Mutating a minibinder against a MerR family regulator

The target was a MerR family transcriptional regulator from Oxalobacteraceae, possibly a single domain of it: MKIGELARKSGLTPSAIRFYEEQGLLAPISRTAAGYREYSNYAMERLHVIQVSKRLGFSLDVIKGMFGENGQCLKKEILERTETRLLEVEEQQEALARQHRELLALRAILRDESVSRPFCENLAVN

The starting design was a minibinder of 86 residues: NNDFLEQLRGLSKEQKEKKFEDYEKEHQLHFNFLLRELKAAEEALEEDEDDEELEEEIKELKAEAQALQYSYNQTLQRYIKLLAEQ

Predicted starting complex, target first:
Amino acid sequence: MKIGELARKSGLTPSAIRFYEEQGLLAPISRTAAGYREYSNYAMERLHVIQVSKRLGFSLDVIKGMFGENGQCLKKEILERTETRLLEVEEQQEALARQHRELLALRAILRDESVSRPFCENLAVN
Amino acid sequence: NNDFLEQLRGLSKEQKEKKFEDYEKEHQLHFNFLLRELKAAEEALEEDEDDEELEEEIKELKAEAQALQYSYNQTLQRYIKLLAEQ
């Protein structure tokens, strides 16, 4: 398919696809006699992997390291980066859990009708 | 982008700074790529002033560069506010 169709199907601009090509993440299978780029359905799959990886929080440099010289997925490299990303996500989950506990404690203080002292002093008790 | 800033929530200050550095690096690479493509298309148009395909490409590249810069500026402003709230 030509770059215009690939762009429409992927939801990317033609220049974004060319940018990924310059970064070594994508390659056309051929060029027409007029010099237009042609892509296989494999290019769609590659763009999907790139887009999912960015959504999972991988940087462009990390994504570049996920593929070998022939464009194959490097399972061990991807697994290693996934484990690192999971540790970050687990830190995010713990931070949210702490905030949740603090909000629960604050709500309990504010709901206690026997407490009439200023708000800040009540937080220090717990 | 909203998705990028959501990836920062709950991370340490050091982790947030590293992720923003990576985001900024990608933006700069992409923006510089668009500027190179635009310069090449404008030079090619000078050689063939009637090339309607080049005229359309130039318009699209300009729009993309503007959109990319706008998105980056929005994200930077929100990132600065997020850091100030800590």
């Amino acid at each position: 398919m030509k770059i215009g169709e690939l762009a429409r199907k992927s939801g990317l601009t033609p220049s974004a696809i060319r940018f990924y090509e310059e970064q070594g993440l994508l390659a056309p299978i051929s060029r027409t006699a007029a010099g237009y780029r042609e892509y296989s359905n494999y290019a769609m799959e590659r763009l999907h992997v790139i887009q999912v990886s960015k959504r999972l929080g991988f940087s462009l440099d990390v994504i570049k390291g996920m593929f070998g010289e022939n464009g194959q997925c490097l399972k061990k490299e991807i697994l290693e980066r996934t484990e690192t990303r999971l540790l970050e996500v687990e830190e995010q989950q713990e931070a949210l859990a702490r905030q949740h506990r603090e909000l629960l404690a604050l709500r309990a203080i504010l709901r206690d009708e026997s407490v009439s002292r200023p708000f800040c002093e009540n937080l220090a008790v717990n | 982008n909203n998705d990028f800033l959501e990836q920062l929530r709950g991370l340490s200050k050091e982790q947030k700074e590293k992720k923003f550095e990576d985001y900024e690096k990608e933006h700069q690479l992409h923006f510089n790529f668009l500027l190179r493509e635009l310069k090449a298309a404008e030079e090619a148009l000078e050689e063939d002033e009637d090339d309607e395909e080049l005229e359309e490409e130039i318009k699209e590249l300009k729009a993309e560069a503007q959109a990319l810069q706008y998105s980056y500026n929005q994200t930077l402003q929100r990132y600065i506010k997020l850091l100030a709230e800590q």

The binder's second helix supplied much of the interface. Its Leu29, His30 and Phe33 gathered around target Phe19, and salt bridges flanked this cluster: binder Lys25 paired with target Asp61, binder Arg36 with target Glu22, and binder Glu37 with target Arg18. From the third helix, binder Glu57 also reached that arginine, while binder Glu64 hydrogen-bonded to target Thr13 and Ser15. The binder's first helix and the loop after it met another patch, around target Gly57, Glu88 and Gln92.

Every structure and binding outcome here was computed, and none was measured. Each design was made by mutating the reference, meaning the best binder so far, and was then compared with it.

The first design combined Q15K and E26D, and the modeled complex suggested tighter binding than the start. Both mutations lay in the second helix. Binder Gln15 had hydrogen-bonded to target Glu91, and the positive charge of lysine turned that contact into a salt bridge. Binder Glu26 had paired with target Lys54. The shorter aspartate gave up that bridge, stayed against target Leu60 and gained a hydrogen bond to its backbone. Either mutation could have been responsible for the gain, and both were carried forward in the new reference.

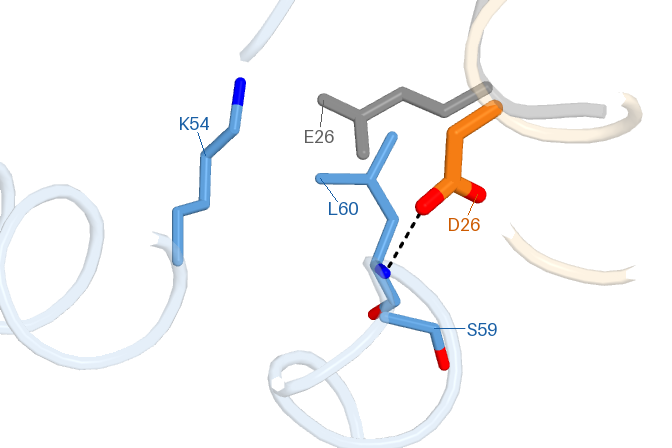
E26D beside target Lys54, Ser59 and Leu60, with the old side chain in gray, the new one in orange and target residues in blue. Throughout, dashed lines are the polar contacts of just the one model drawn; only those that persist from model to model count as bonds in the text.

The design with D22N and L61F was predicted to bind worse and was dropped. In the second helix, binder Asn22 rested against target Ser59 as the aspartate had. In the third, binder Leu61 had only grazed target Ser15 and Arg18, whereas phenylalanine pressed against both. The lost negative charge or the added bulk may have been costly, but the contacts did not reveal a cause.

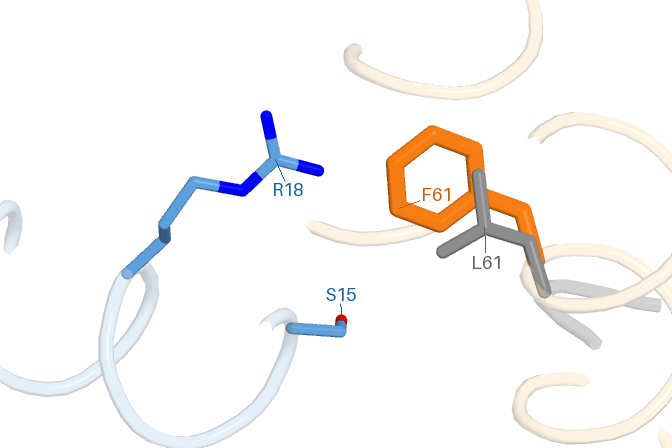
L61F beside target Ser15 and Arg18.

F33T was evaluated next, and the computed verdict was strongly detrimental. The ring of binder Phe33 had lain across target Arg18, Phe19 and Glu22. Threonine kept the latter two and hydrogen-bonded to the glutamate, but no longer reached the arginine. Binder Glu37 settled against that arginine, while binder Glu57 lost its bridge to it and binder Glu64 lost its bond to target Ser15. A broad ring probably both covered this surface and helped organize the polar contacts around it.

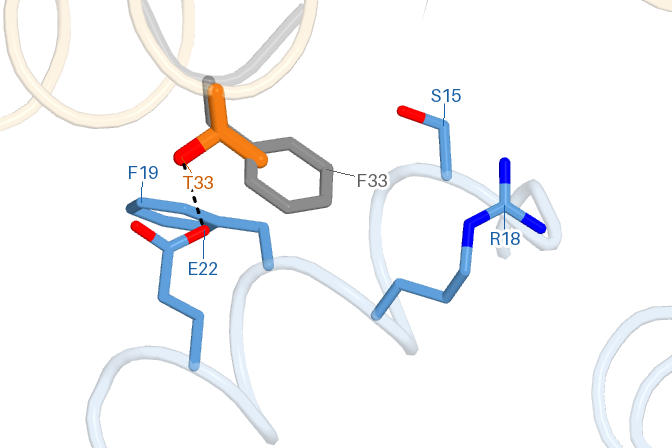
F33T among target Ser15, Arg18, Phe19 and Glu22.

Grafting R36K onto the reference left its predicted grip about the same. Lysine preserved the salt bridge from the binder's second helix to target Glu22, suggesting that a positive charge served here whichever side chain carried it. The reference kept Arg36.

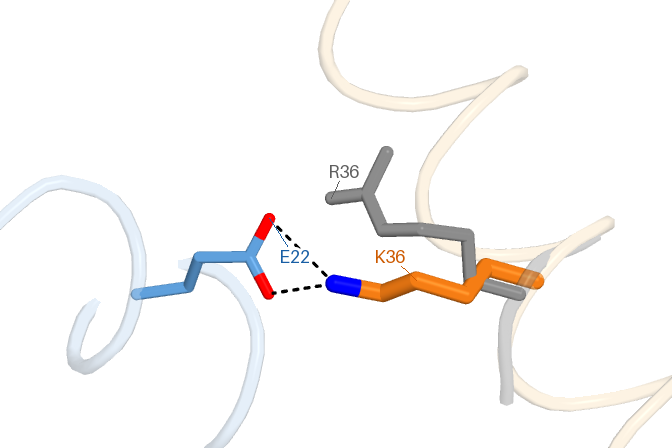
R36K next to target Glu22.

For E6P, in the first helix, the modeled complex indicated no real change in binding. Binder Glu6 had hydrogen-bonded to target Gln92 through its own backbone, and proline did likewise. Proline lacks an amide hydrogen, but its carbonyl can still accept a hydrogen bond. The mutation was not adopted.

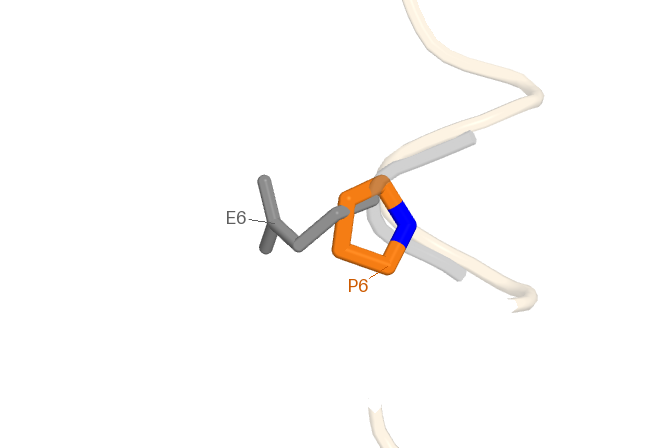
E6P, with no target residue near enough to be drawn.

The R9Q design brought neither a predicted gain nor a loss, and was set aside. This binder loop position also used its backbone to reach target Gln92, before and after the mutation. Such a contact can survive a change of side chain, which probably explained why the charge was dispensable.

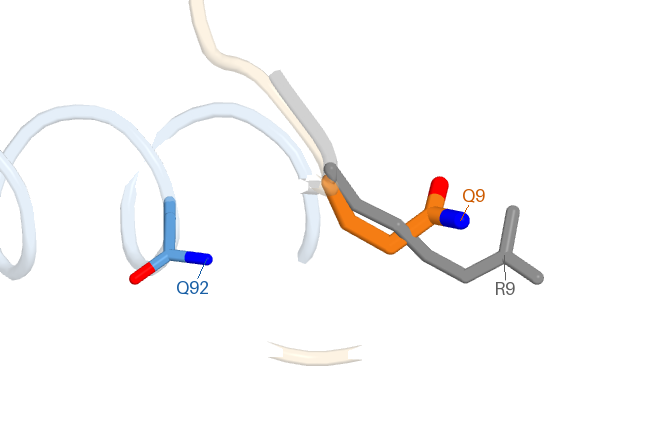
R9Q next to target Gln92.

When E37D was assessed, the prediction was detrimental, so glutamate stayed. Binder Asp37 still formed a salt bridge from the second helix to target Arg18, and the pairing alone therefore did not explain the result. Aspartate is shorter by a methylene group, and it may have reached the arginine with poorer geometry.

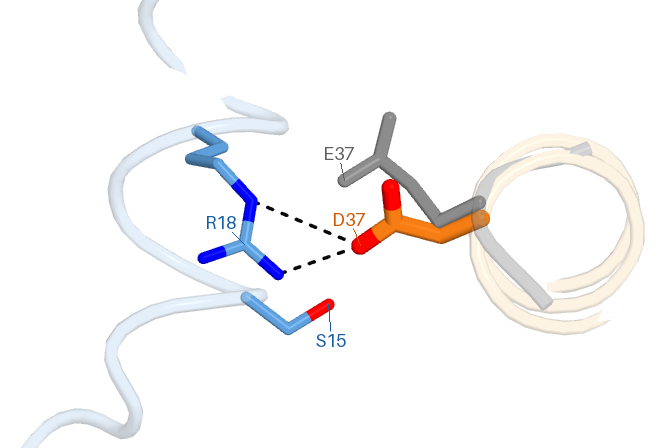
E37D beside target Ser15 and Arg18.

Adding K25R and H30I to the reference left its expected hold on the target essentially unchanged. Along the second helix, binder Arg25 maintained the bridge to target Asp61, and binder Ile30 took over the histidine's contact with target Phe19. Elsewhere, binder Gln7 lost a hydrogen bond that it made to the backbone of target Arg55 in the reference. Both replacements seemed to do their predecessors' jobs, although opposing effects could have canceled. Neither was kept.

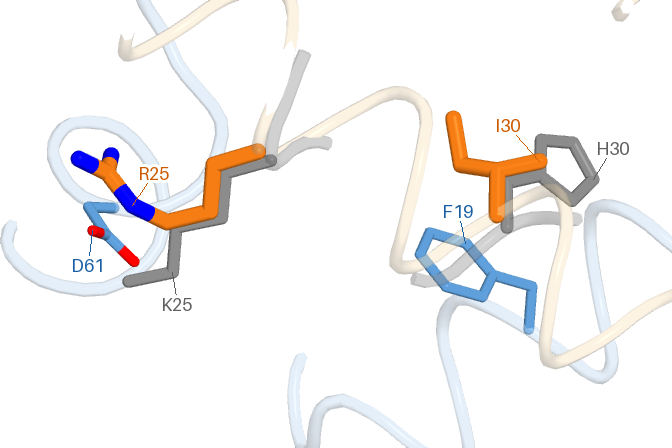
K25R and H30I with target Phe19 and Asp61.

The model of K19V suggested binding much like that of the reference, which stayed in place. Binder Lys19, in the second helix, had mixed surroundings, bridging to target Glu88 while lying near the positive charge of target Arg85. Valine removed both the attraction and the repulsion and only brushed target Gly57, so the two effects plausibly offset each other. The first helix also changed its contacts: binder Gln7 leaned on target Leu56 and let go of the target Arg55 backbone, and binder Glu6 lost its bond to target Gln92.

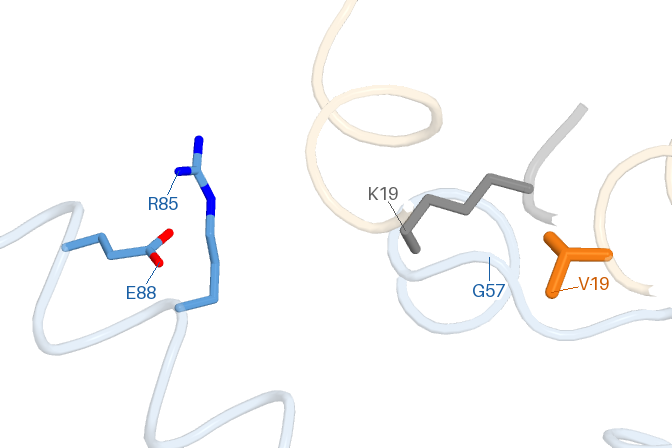
K19V near target Gly57, Arg85 and Glu88.

The design pairing Q7N with F33H came out about even in predicted binding and was not carried forward. Binder Asn7 kept the bond to the backbone of target Arg55 and lost the one to target Gln92, while gaining contact with target Gly57 and a hydrogen bond to target Arg85. Binder His33 still lay against target Arg18 and Phe19, and it hydrogen-bonded to target Glu22 and the backbone of target Ser15 and Phe19. That serine also exchanged binder Glu64 for binder Glu37 as a partner. Set beside the threonine result, this hinted that a flat ring mattered at binder position 33, though histidine was never tested alone.

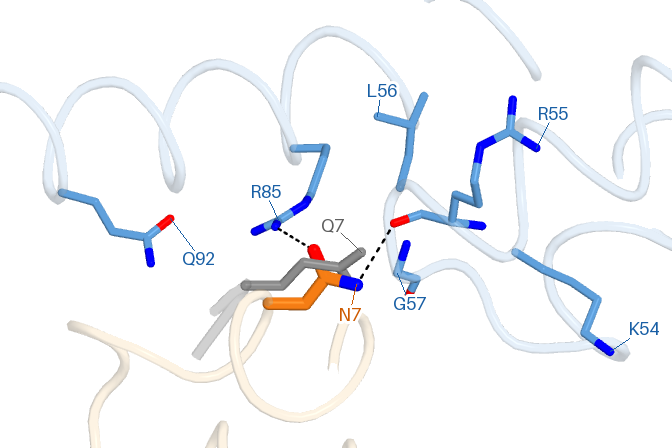
Q7N among target Lys54, Arg55, Leu56, Gly57, Arg85 and Gln92.

K19R and E37D were evaluated together, and the computed effect on binding was unfavorable. Binder Arg19 reproduced the lysine's situation, attracted to target Glu88 and close to the like charge of target Arg85. Binder Asp37 again bridged to target Arg18, and binder Glu64 lost its bond to target Ser15. Since E37D had been harmful alone, it was the likelier cause. Both mutations were discarded.

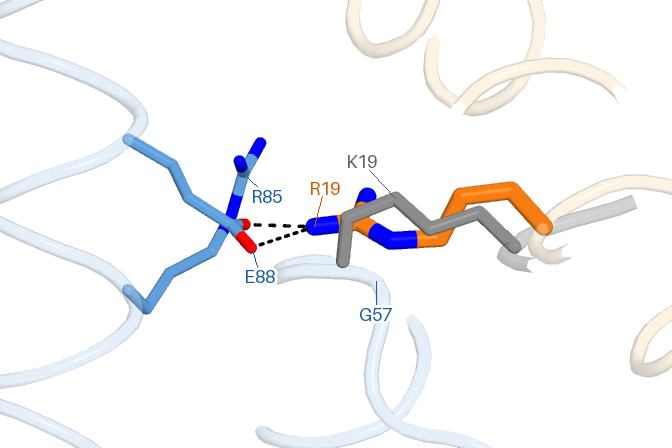
K19R near target Gly57, Arg85 and Glu88.

Introducing L11N and D26A into the reference greatly loosened its predicted grip. In the loop, binder Leu11 had nestled against target Glu88 and Gln92, whose side chains offer nonpolar stems beneath their polar tips. Asparagine made only glancing contact with target Glu91 and Gln92. Binder Ala26 still touched target Leu60 but had no group to bond with its backbone, and binder Gln7 lost its bond to target Arg55. Separate parts of the interface were disturbed at once, so the damage could not be assigned to either mutation.

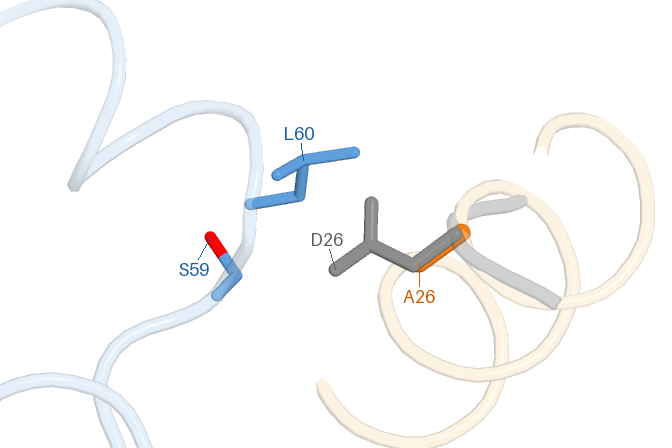
D26A beside target Ser59 and Leu60.

With L34V and E37A, both in the second helix, the modeled complex pointed to weaker binding. Binder Leu34 had scarcely reached target Ser15, and valine made no lasting contact. Binder Ala37 was also out of touch with the target, leaving target Arg18 without that salt bridge. The missing bridge seemed the more probable cause, given the earlier sensitivity to aspartate, but the valine may have contributed.

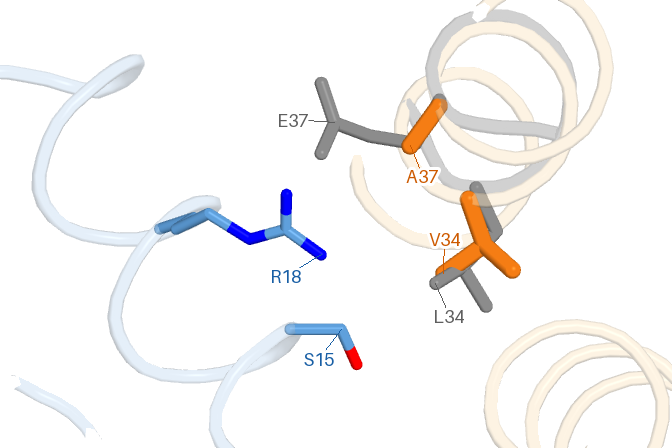
E37A and L34V with target Ser15 and Arg18.

The design carrying H30S and F33D was predicted to bind far worse and was rejected. In the reference, the rings of binder His30 and Phe33 both met target Phe19. The mutated binder could not be placed reliably on the target, so its new contacts were unknown. Small polar side chains would be expected to cover that phenylalanine poorly, and the aspartate might also have been repelled by target Glu22.

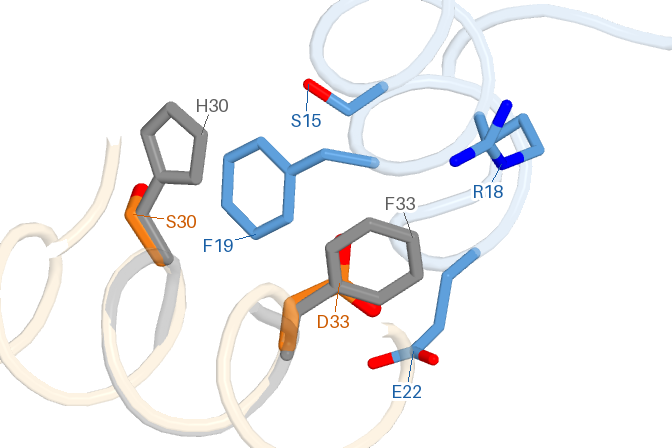
F33D and H30S laid onto the reference's pose, beside target Ser15, Arg18, Phe19 and Glu22.

D26Y was assessed alone, and the predicted verdict was detrimental. Binder Tyr26 lay against target Phe19, Lys54 and Leu60 and hydrogen-bonded to target Tyr20 and Lys54, while binder Lys19 gained a bond to the backbone of target Gly57. However, the aspartate's bond to the backbone of target Leu60 disappeared. A compact, well-placed acceptor was apparently worth more here than the wider contact of a large ring.

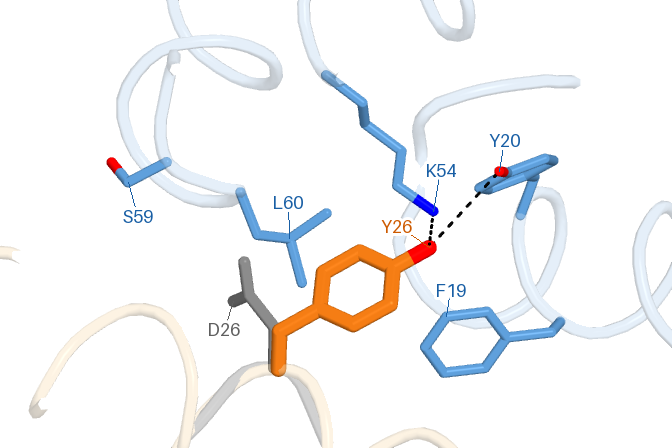
D26Y among target Phe19, Tyr20, Lys54, Ser59 and Leu60.

Placing H30F on the reference improved its predicted grip. Binder His30 had touched target Phe19, and phenylalanine kept that contact while extending to target Ala16. A larger, fully nonpolar ring probably suited these hydrophobic neighbors better. Isoleucine, tried alongside K25R, had neither reached the alanine nor brought a gain, suggesting that shape mattered as well as hydrophobicity. H30F joined the reference.

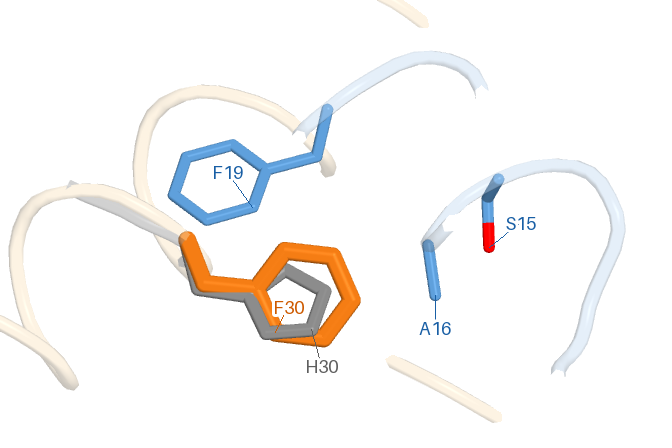
H30F beside target Ser15, Ala16 and Phe19.

The best design overall carried Q15K, E26D and H30F, had a confidently modeled interface and was predicted to bind better than the start: NNDFLEQLRGLSKEKKEKKFEDYEKDHQLFFNFLLRELKAAEEALEEDEDDEELEEEIKELKAEAQALQYSYNQTLQRYIKLLAEQ

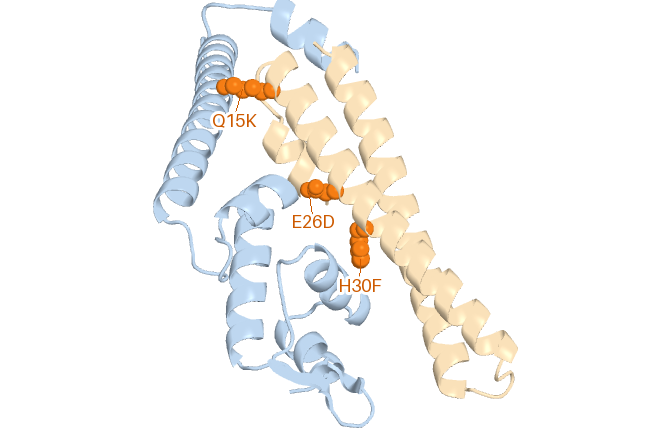
The whole final complex, with the target in pale blue, the binder in pale orange and the side chains changed by Q15K, E26D and H30F as orange spheres.

Taken together, the predictions favored a binder whose second helix covered target Phe19 and Ala16 with nonpolar side chains: phenylalanine at binder position 30 and a flat ring at 33, beside the unvaried Leu29. Around that core they favored a full-length glutamate at binder position 37 for target Arg18. They also favored aspartate at 26 for the backbone of target Leu60 together with lysine at 15 for target Glu91, a benefit seen only as a pair. Binder Leu11 appeared worth keeping, although its role was never isolated.

Binder positions 6, 9 and 19 tolerated the single mutations tried, and 36 accepted either lysine or arginine. The predictions argued against small polar residues in the aromatic cluster, against shortening or removing the acid at 37, and against a bulky ring at 26, even one that touched more of the target.